# Tuning a helical minibinder against ZapA

The binder covers a long, helical surface of the cell division protein ZapA from Muribaculaceae. Leucines and phenylalanines run along this surface, bordered by charged and polar side chains. The binder is 73 residues long and lays two helices against it.

Target sequence: MADNNKVRIWIQLADANQIALSVNPDEEESYRKAEELVNTLWRKWMNRFKDSSEDVLARVAFQFARLYLEAYGENRQVNDFLTDLNQQLDTLLSEDK

Starting binder: MSEEEKEKIKKDLKEQQEQQQKNVKKRVRKFVIKKIEQGGNPKKVKELAEKLLEPILEKIGKPFEKLYKLFLD

Predicted complex (target, then binder):
Amino acid sequence: MADNNKVRIWIQLADANQIALSVNPDEEESYRKAEELVNTLWRKWMNRFKDSSEDVLARVAFQFARLYLEAYGENRQVNDFLTDLNQQLDTLLSEDK
Amino acid sequence: MSEEEKEKIKKDLKEQQEQQQKNVKKRVRKFVIKKIEQGGNPKKVKELAEKLLEPILEKIGKPFEKLYKLFLD
């Protein structure tokens, strides 16, 4: 893959200045959806909280970071479950032999 | 933001939760198939795998559910 097949996109989070990014074409949609998610929550919370735009955006960033860590922890729990499952299945096979 | 846009976001996040549950089911099925190929009794292997999976399946995708709920009023 060559870097010259990337596309340049512009995103705007909240009311901040636009950010230019070079992205793989396959990933452009995910960048656009991330922009949409952040801005949707930011607009909702600008109506709810009497904070500055920057402070509301910080609240949004914190929530996504927290939920990312929860998803990462869930992934670890799933892997532990699958390891335990595999061991119990191996035990079952030994008992039947 | 319109009510239609909010409902689309909610639907997309719910689908992501469901996809995580499907991914775990698929990984469990791969173990089941492998153990049957190694000589495991198909009924016993499937029954044990289902018994162990059932209590955890409802917990999978919770971060997507929590994210989805941020968009609820």

Nothing here was assayed: all structures and effects on binding are a model's predictions. Each variant is built on the best design so far and compared with it. Mutations always refer to the binder, and they arrive in pairs, so an outcome belongs to the pair.

## The middle and tail of the second helix

For K59Y/I60E, the predicted verdict is a greatly impaired binder. Binder K59 and I60 only graze target E74, with I60 also near V78, and the variant has no reliable placement on the target. Trading a positive charge for a negative one beside a target glutamate may be unfavorable. The starting design stays.

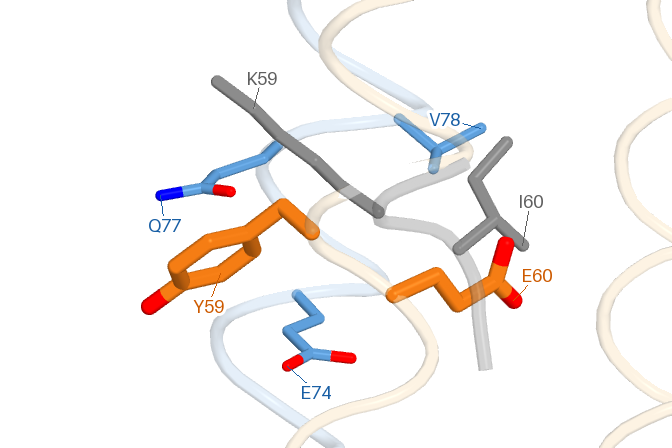
K59Y/I60E near target E74, Q77 and V78, with old side chains in gray, new ones in orange and target residues in blue. The close-ups each come from a single predicted structure, whose polar contacts are dashed; the description keeps to bonds found in a majority of the models.

Carrying V24G/F71L, the binder is probably much weaker than the best design so far. Binder V24 rested on target V78, and F71 on L37, T40 and L41; now no dependable complex emerges. Both mutations remove nonpolar bulk, and glycine also tends to loosen a helix, so either could be responsible.

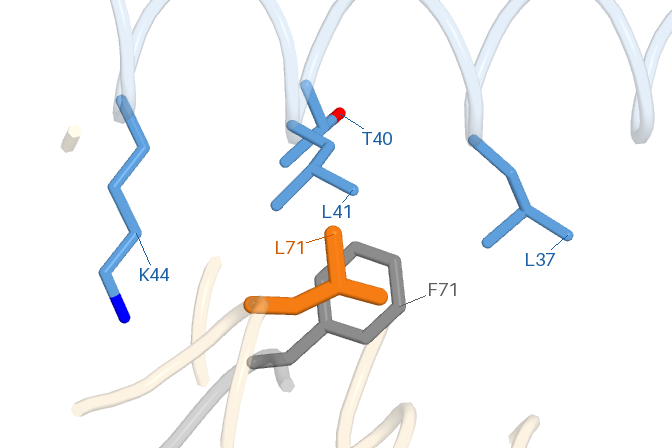
F71L beside target L37, T40, L41 and K44.

## Around the target's C-terminal leucines

Predicted binding under N41R/L48H is about preserved. Binder position 41, in a loop, goes from brushing target D96 to forming a salt bridge with it. H48 keeps the leucine's packing against target L89 and L92 and hydrogen-bonds to Q88. The added polar contacts bring no net gain, perhaps because water competes for these groups, and the pair is not kept.

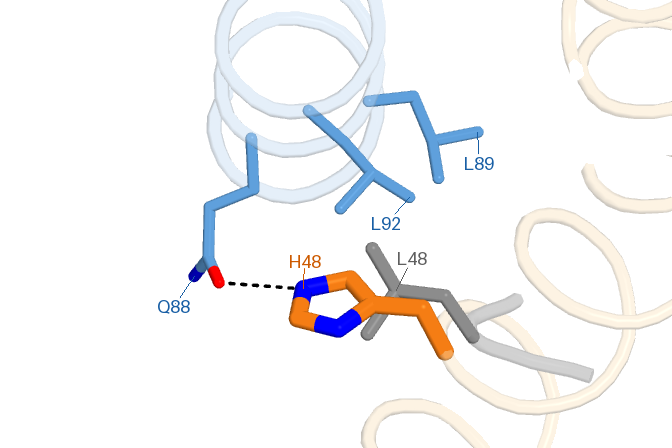
L48H beside target Q88, L89 and L92.

V45M/L52V comes out as a roughly equivalent binder in the prediction. The longer M45 settles against target L89, L92 and L93, which valine hardly reached. Binder position 52 shifts from target L85 and Q88 to F81 and L85. Packing lost elsewhere, including binder K35 on target L93, may offset the gains. The starting design remains the reference.

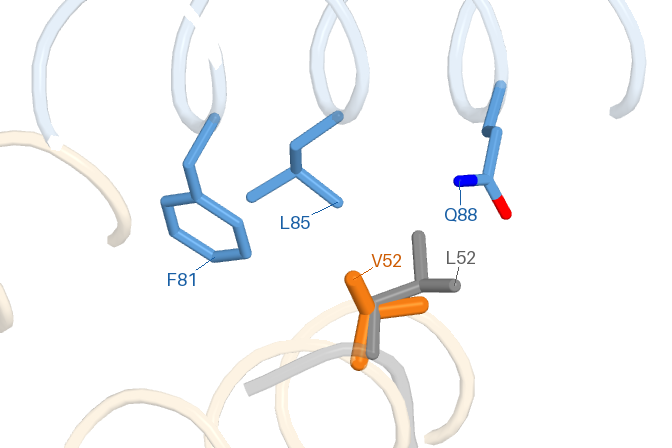
L52V beside target F81, L85 and Q88.

With Q38R/G40I, the binder is expected to be far weaker. Both original residues lie at the fringe near target L93, yet the variant cannot be placed with confidence. Such light contacts do not explain the result. One possibility is that the binder's loop needs glycine at 40, since glycine adopts backbone angles that isoleucine resists.

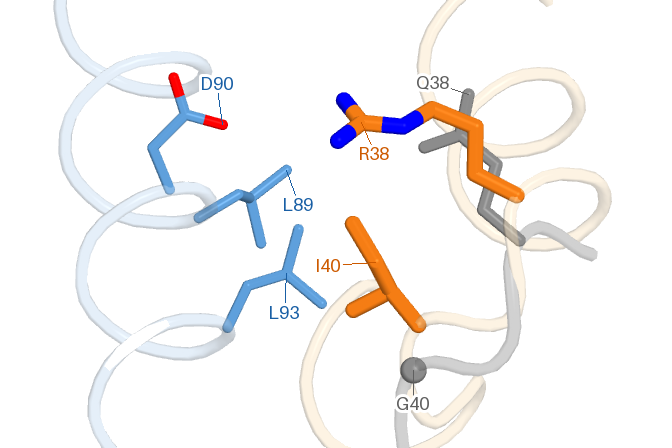
Q38R/G40I near target L89, D90 and L93.

Modelled binding under L52V/K62N is impaired. Binder V52 again sits on target F81 and L85, while position 62 only skims E74 before and after. L52V was also in a neutral pair, so either K62N costs something or V45M compensated there; the contacts cannot settle which. The pair is dropped.

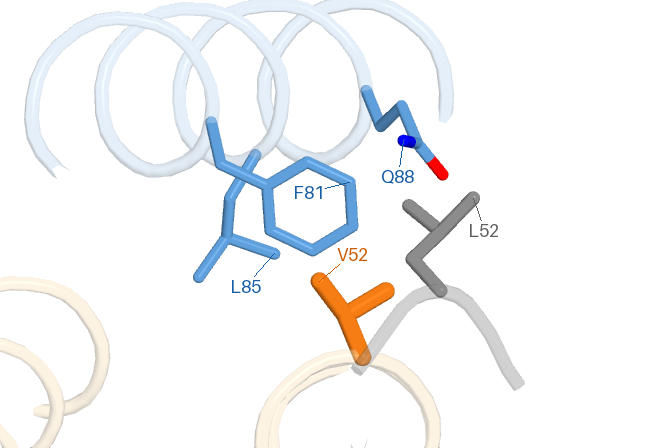
L52V beside target F81, L85 and Q88.

## The patches at target L37 and A71, and the central stripe

For D12I/L70V, the predicted verdict is an improved binder. Binder D12 formed a salt bridge with target K33, whereas I12 packs against K33, E36 and L37. Lysine and glutamate have nonpolar stems, so a hydrophobic residue can plausibly suit a charged neighborhood. V70 retains target L41 and adds Q63, though it loses a backbone hydrogen bond to K44. Binder E5 and K8 also gain salt bridges to target R43 and E36, respectively. This becomes the best design so far.

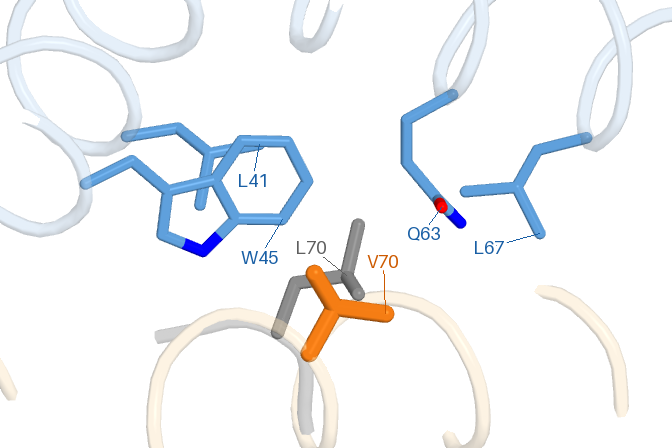
L70V among target L41, W45, Q63 and L67.

Carrying V24A/R27F, the binder is probably far weaker. Both original residues lay against target L82, and binder R27 also hydrogen-bonded to N79. No trustworthy binding arrangement remains. Alanine offers less packing surface and phenylalanine is a bulky, rigid replacement, but their effects cannot be separated. Neither is kept.

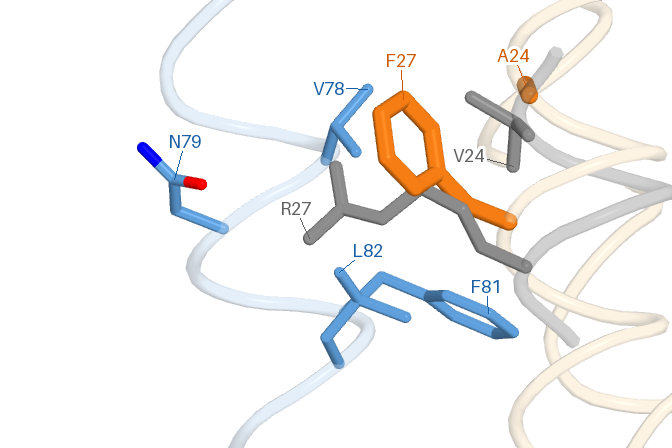
V24A/R27F near target V78, N79, F81 and L82.

Computed binding under K8R/P63F is improved. Binder R8 keeps the lysine's packing and salt bridge with target E36. F63 covers target A71 and E74, as proline did, and extends to E70. Alanine's small side chain probably leaves room for a ring between the glutamate stems, and removing proline may steady the binder's helix. Binder V70 also gains the backbone hydrogen bond to target K44. Both mutations are carried forward.

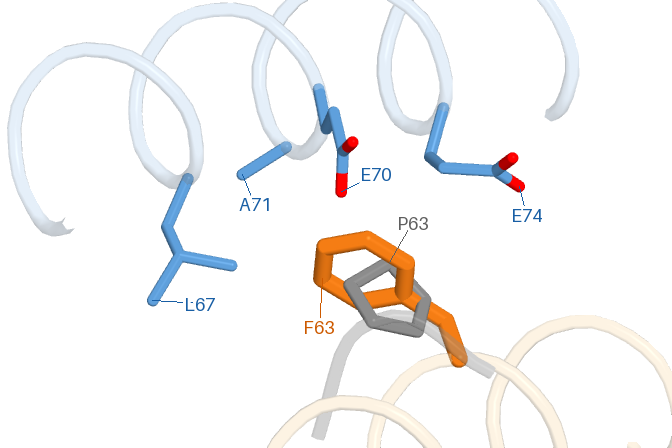
P63F beside target L67, E70, A71 and E74.

I9T/F63R is predicted to give a severely impaired binder. Binder T9 largely withdraws from target L37 and T40, where isoleucine packed. R63 reaches the same target residues as the ring and adds a salt bridge to E74, yet that does not rescue the pair. Even an attractive charge may be a poor trade for nonpolar surface. I9 and F63 stay.

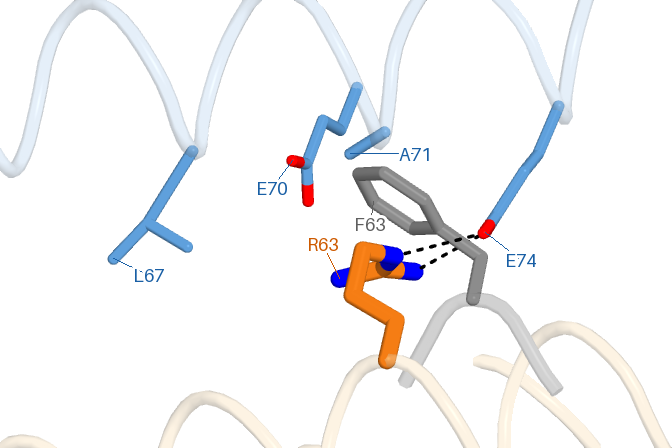
F63R beside target L67, E70, A71 and E74.

With F31L/L53I, predicted binding is little different from that of the best design so far. Binder L31 keeps target L85 and N86 and exchanges L82 for L89. Position 53 goes from grazing target L85 to packing on F81. This leucine-rich stripe seems to accept some reshuffling of hydrophobic partners, but the pair is not adopted.

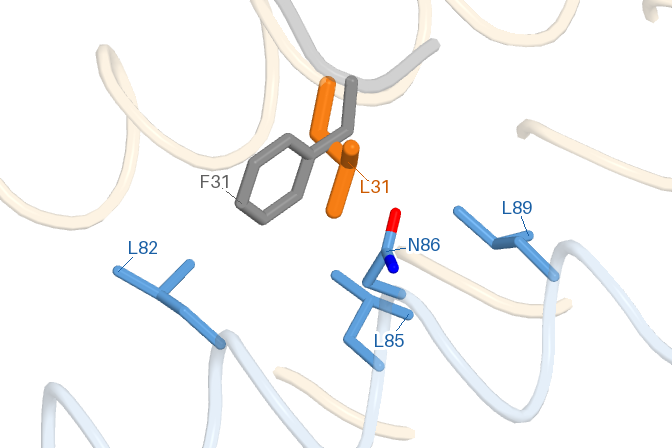
F31L beside target L82, L85, N86 and L89.

Binding under V45I/F63K is expected to be greatly impaired. Binder position 45 remains marginal, near target L89 and L92. K63 holds on to target E74 but gives up the ring's contacts with E70 and A71, and binder K59 loses its salt bridge to E74. Together with the arginine variant, this suggests that the patch prefers a ring to a positive charge. F63 stays.

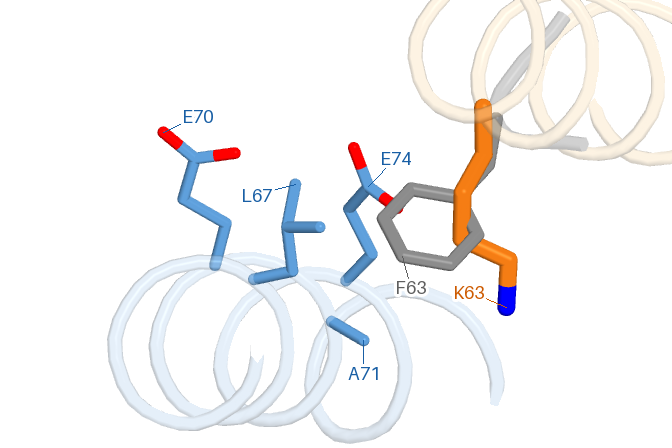
F63K beside target L67, E70, A71 and E74.

## The first helix and its partners along the site

For I9S/V24L, the modelled verdict is an impaired binder. Binder S9 hydrogen-bonds to target T40 but abandons the packing on L37 and T40. Position 24 moves from target L82 to F81. As with threonine, a small polar residue at 9 seems a poor substitute for hydrophobic contact, although L24 may share the cost. The pair is set aside.

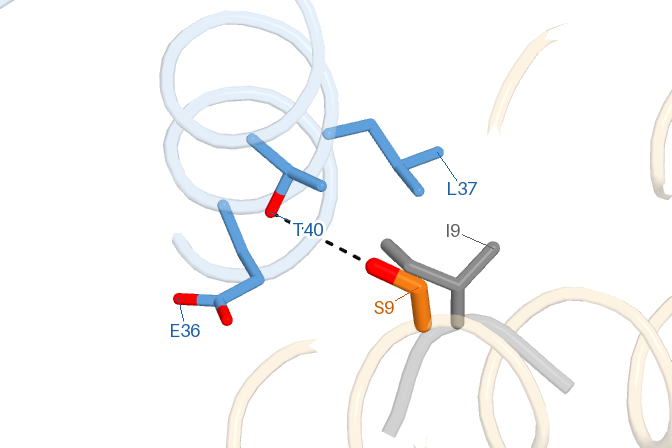
I9S beside target E36, L37 and T40.

Carrying K35Q/L48I, the binder is probably much weaker. Binder K35 laid its stem on target L89 and L93, hydrogen-bonded to N86 and formed a salt bridge with D90; L48 packed on Q88, L89 and L92. The variant has no convincing bound position. Glutamine is shorter and uncharged, and isoleucine branches closer to the backbone, so both contacts around target L89 may suffer. Neither mutation is kept.

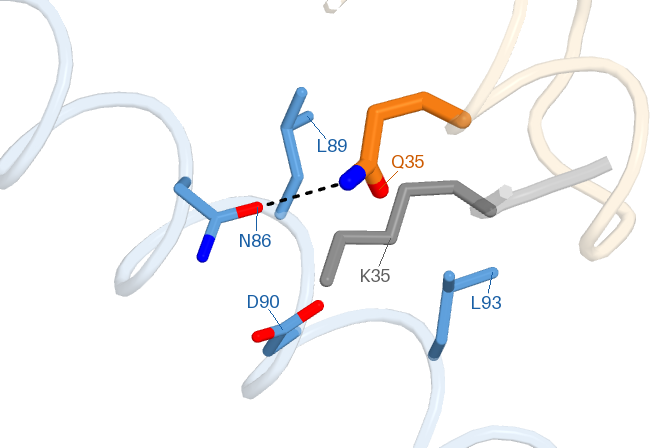
K35Q beside target N86, L89, D90 and L93.

Predicted binding under I9V/R27Q is improved. Binder V9 maintains the packing on target L37 and T40, and nearby binder E5 gains packing and a hydrogen bond with T40. Valine resembles threonine in size, which suggests that nonpolar character matters here more than length. Q27 loses arginine's hydrogen bond to target N79 and scarcely meets L82, so its contacts do not explain the gain. This is the new best design so far.

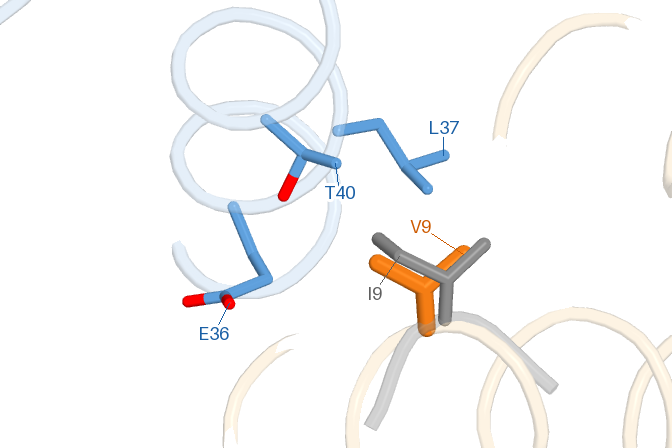
I9V beside target E36, L37 and T40.

## The pocket around target L41

V24A/V70M is computed to be a greatly impaired binder. Binder V70 fitted against target L41 and L67, with its backbone bonded to K44, while V24 only brushed V78 and L82. The variant finds no reliable docking position. Methionine may be too long for the pocket, but V24A was also in an earlier pair that could not be placed, so either mutation is suspect. Both valines stay.

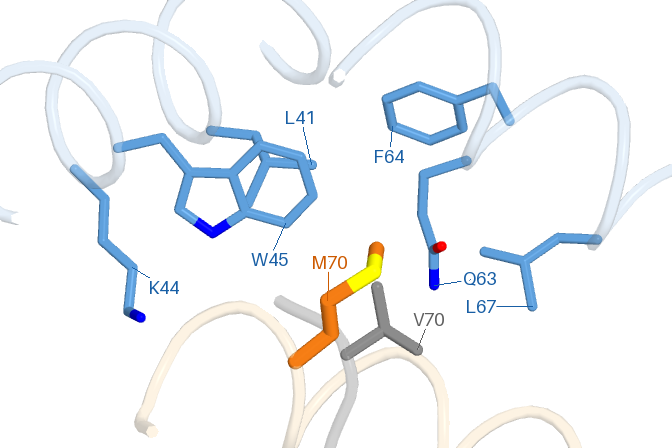
V70M among target L41, K44, W45, Q63, F64 and L67.

With V28A/V70A, the binder is expected to be weaker. Binder position 28 loses its hold on target L85, and A70 only skirts L41, K44 and Q63. Alanine suits a helix well, so lost packing at one or both sites is the likelier cause. The pair is discarded.

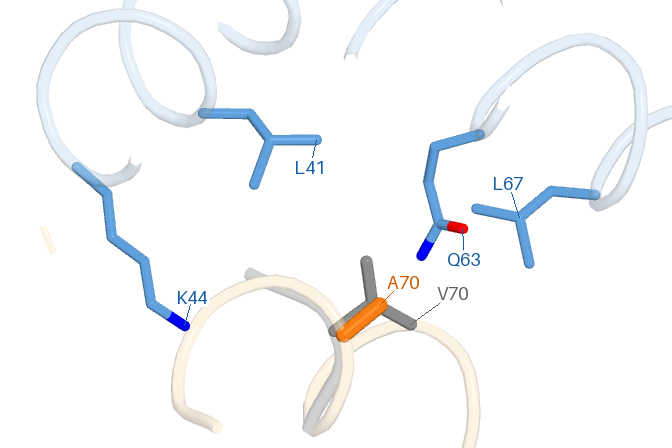
V70A beside target L41, K44, Q63 and L67.

Modelled binding under L48Q/F71P is severely impaired. Binder Q48 hydrogen-bonds to target Q88 and packs on L89 and L92, much as histidine did in a neutral pair. That points suspicion at P71, which leaves target L37, L41 and F64 for W45. Proline can also distort a helix, and neighboring binder V70 loses its backbone bond to target K44. Neither mutation is retained.

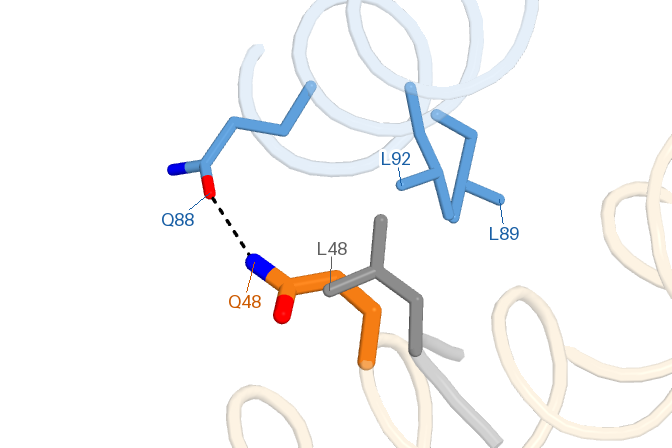
L48Q beside target Q88, L89 and L92.

For F31T/V70Q, the predicted verdict is a far weaker binder. Binder T31 packs on target L85 but loses the ring's contacts with L82 and N86. Q70 keeps the backbone bond to target K44 and hydrogen-bonds to Q63, but no longer packs on L41 and L67. The new hydrogen bond apparently cannot repay the lost hydrophobic contact. The best design so far stands.

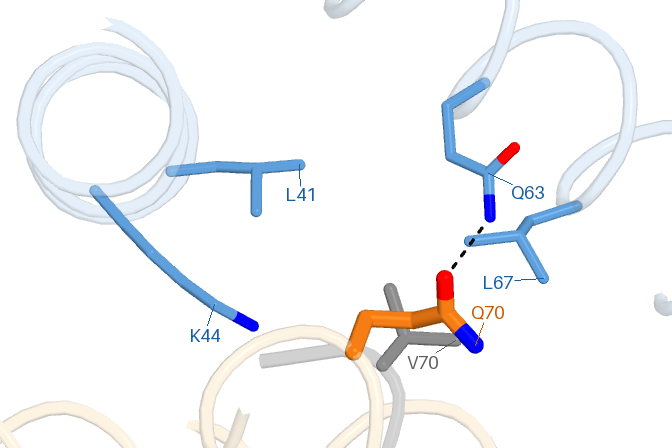
V70Q beside target L41, K44, Q63 and L67.

## What the ZapA surface asks of a binder

The best design overall carries K8R/I9V/D12I/R27Q/P63F/L70V. It is predicted to bind far better than the starting design, with a confidently modelled interface.

Final binder: MSEEEKERVKKILKEQQEQQQKNVKKQVRKFVIKKIEQGGNPKKVKELAEKLLEPILEKIGKFFEKLYKVFLD

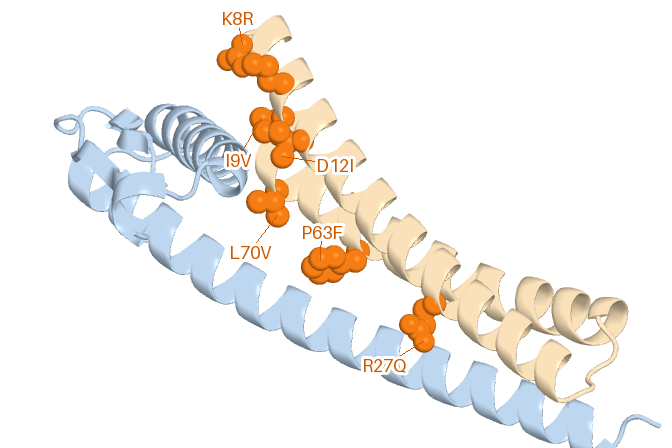
The final complex, with the target in pale blue, the binder in pale orange and side chains that differ from the start as orange spheres.

The predictions favor nonpolar coverage of the patch around target L37 and L41: valine at binder position 9, isoleucine at 12, a compact valine at 70 and phenylalanine at 71. They also favor an aromatic ring at binder 63, over target A71 and its neighboring glutamates.

Along the stripe from target F81 to L93, the favored design keeps hydrophobic residues at binder 28, 31, 48, 52 and 56, with some latitude for leucine at 31 or histidine at 48. Charges appear best placed along the borders, where binder E5, R8, E15, K35, K44, K59 and K66 pair with target R43, E36, K33, D90, D96, E74 and E70, respectively.

The predictions argue against small polar residues at binder 9 or 31, positive charge at 63, proline at 71 and shrinking V24, and they counsel care with G40 and K35. Because every mutation came with a partner, these are inferences. Across the variants, a new hydrogen bond or salt bridge gives little sign of making up for lost hydrophobic packing.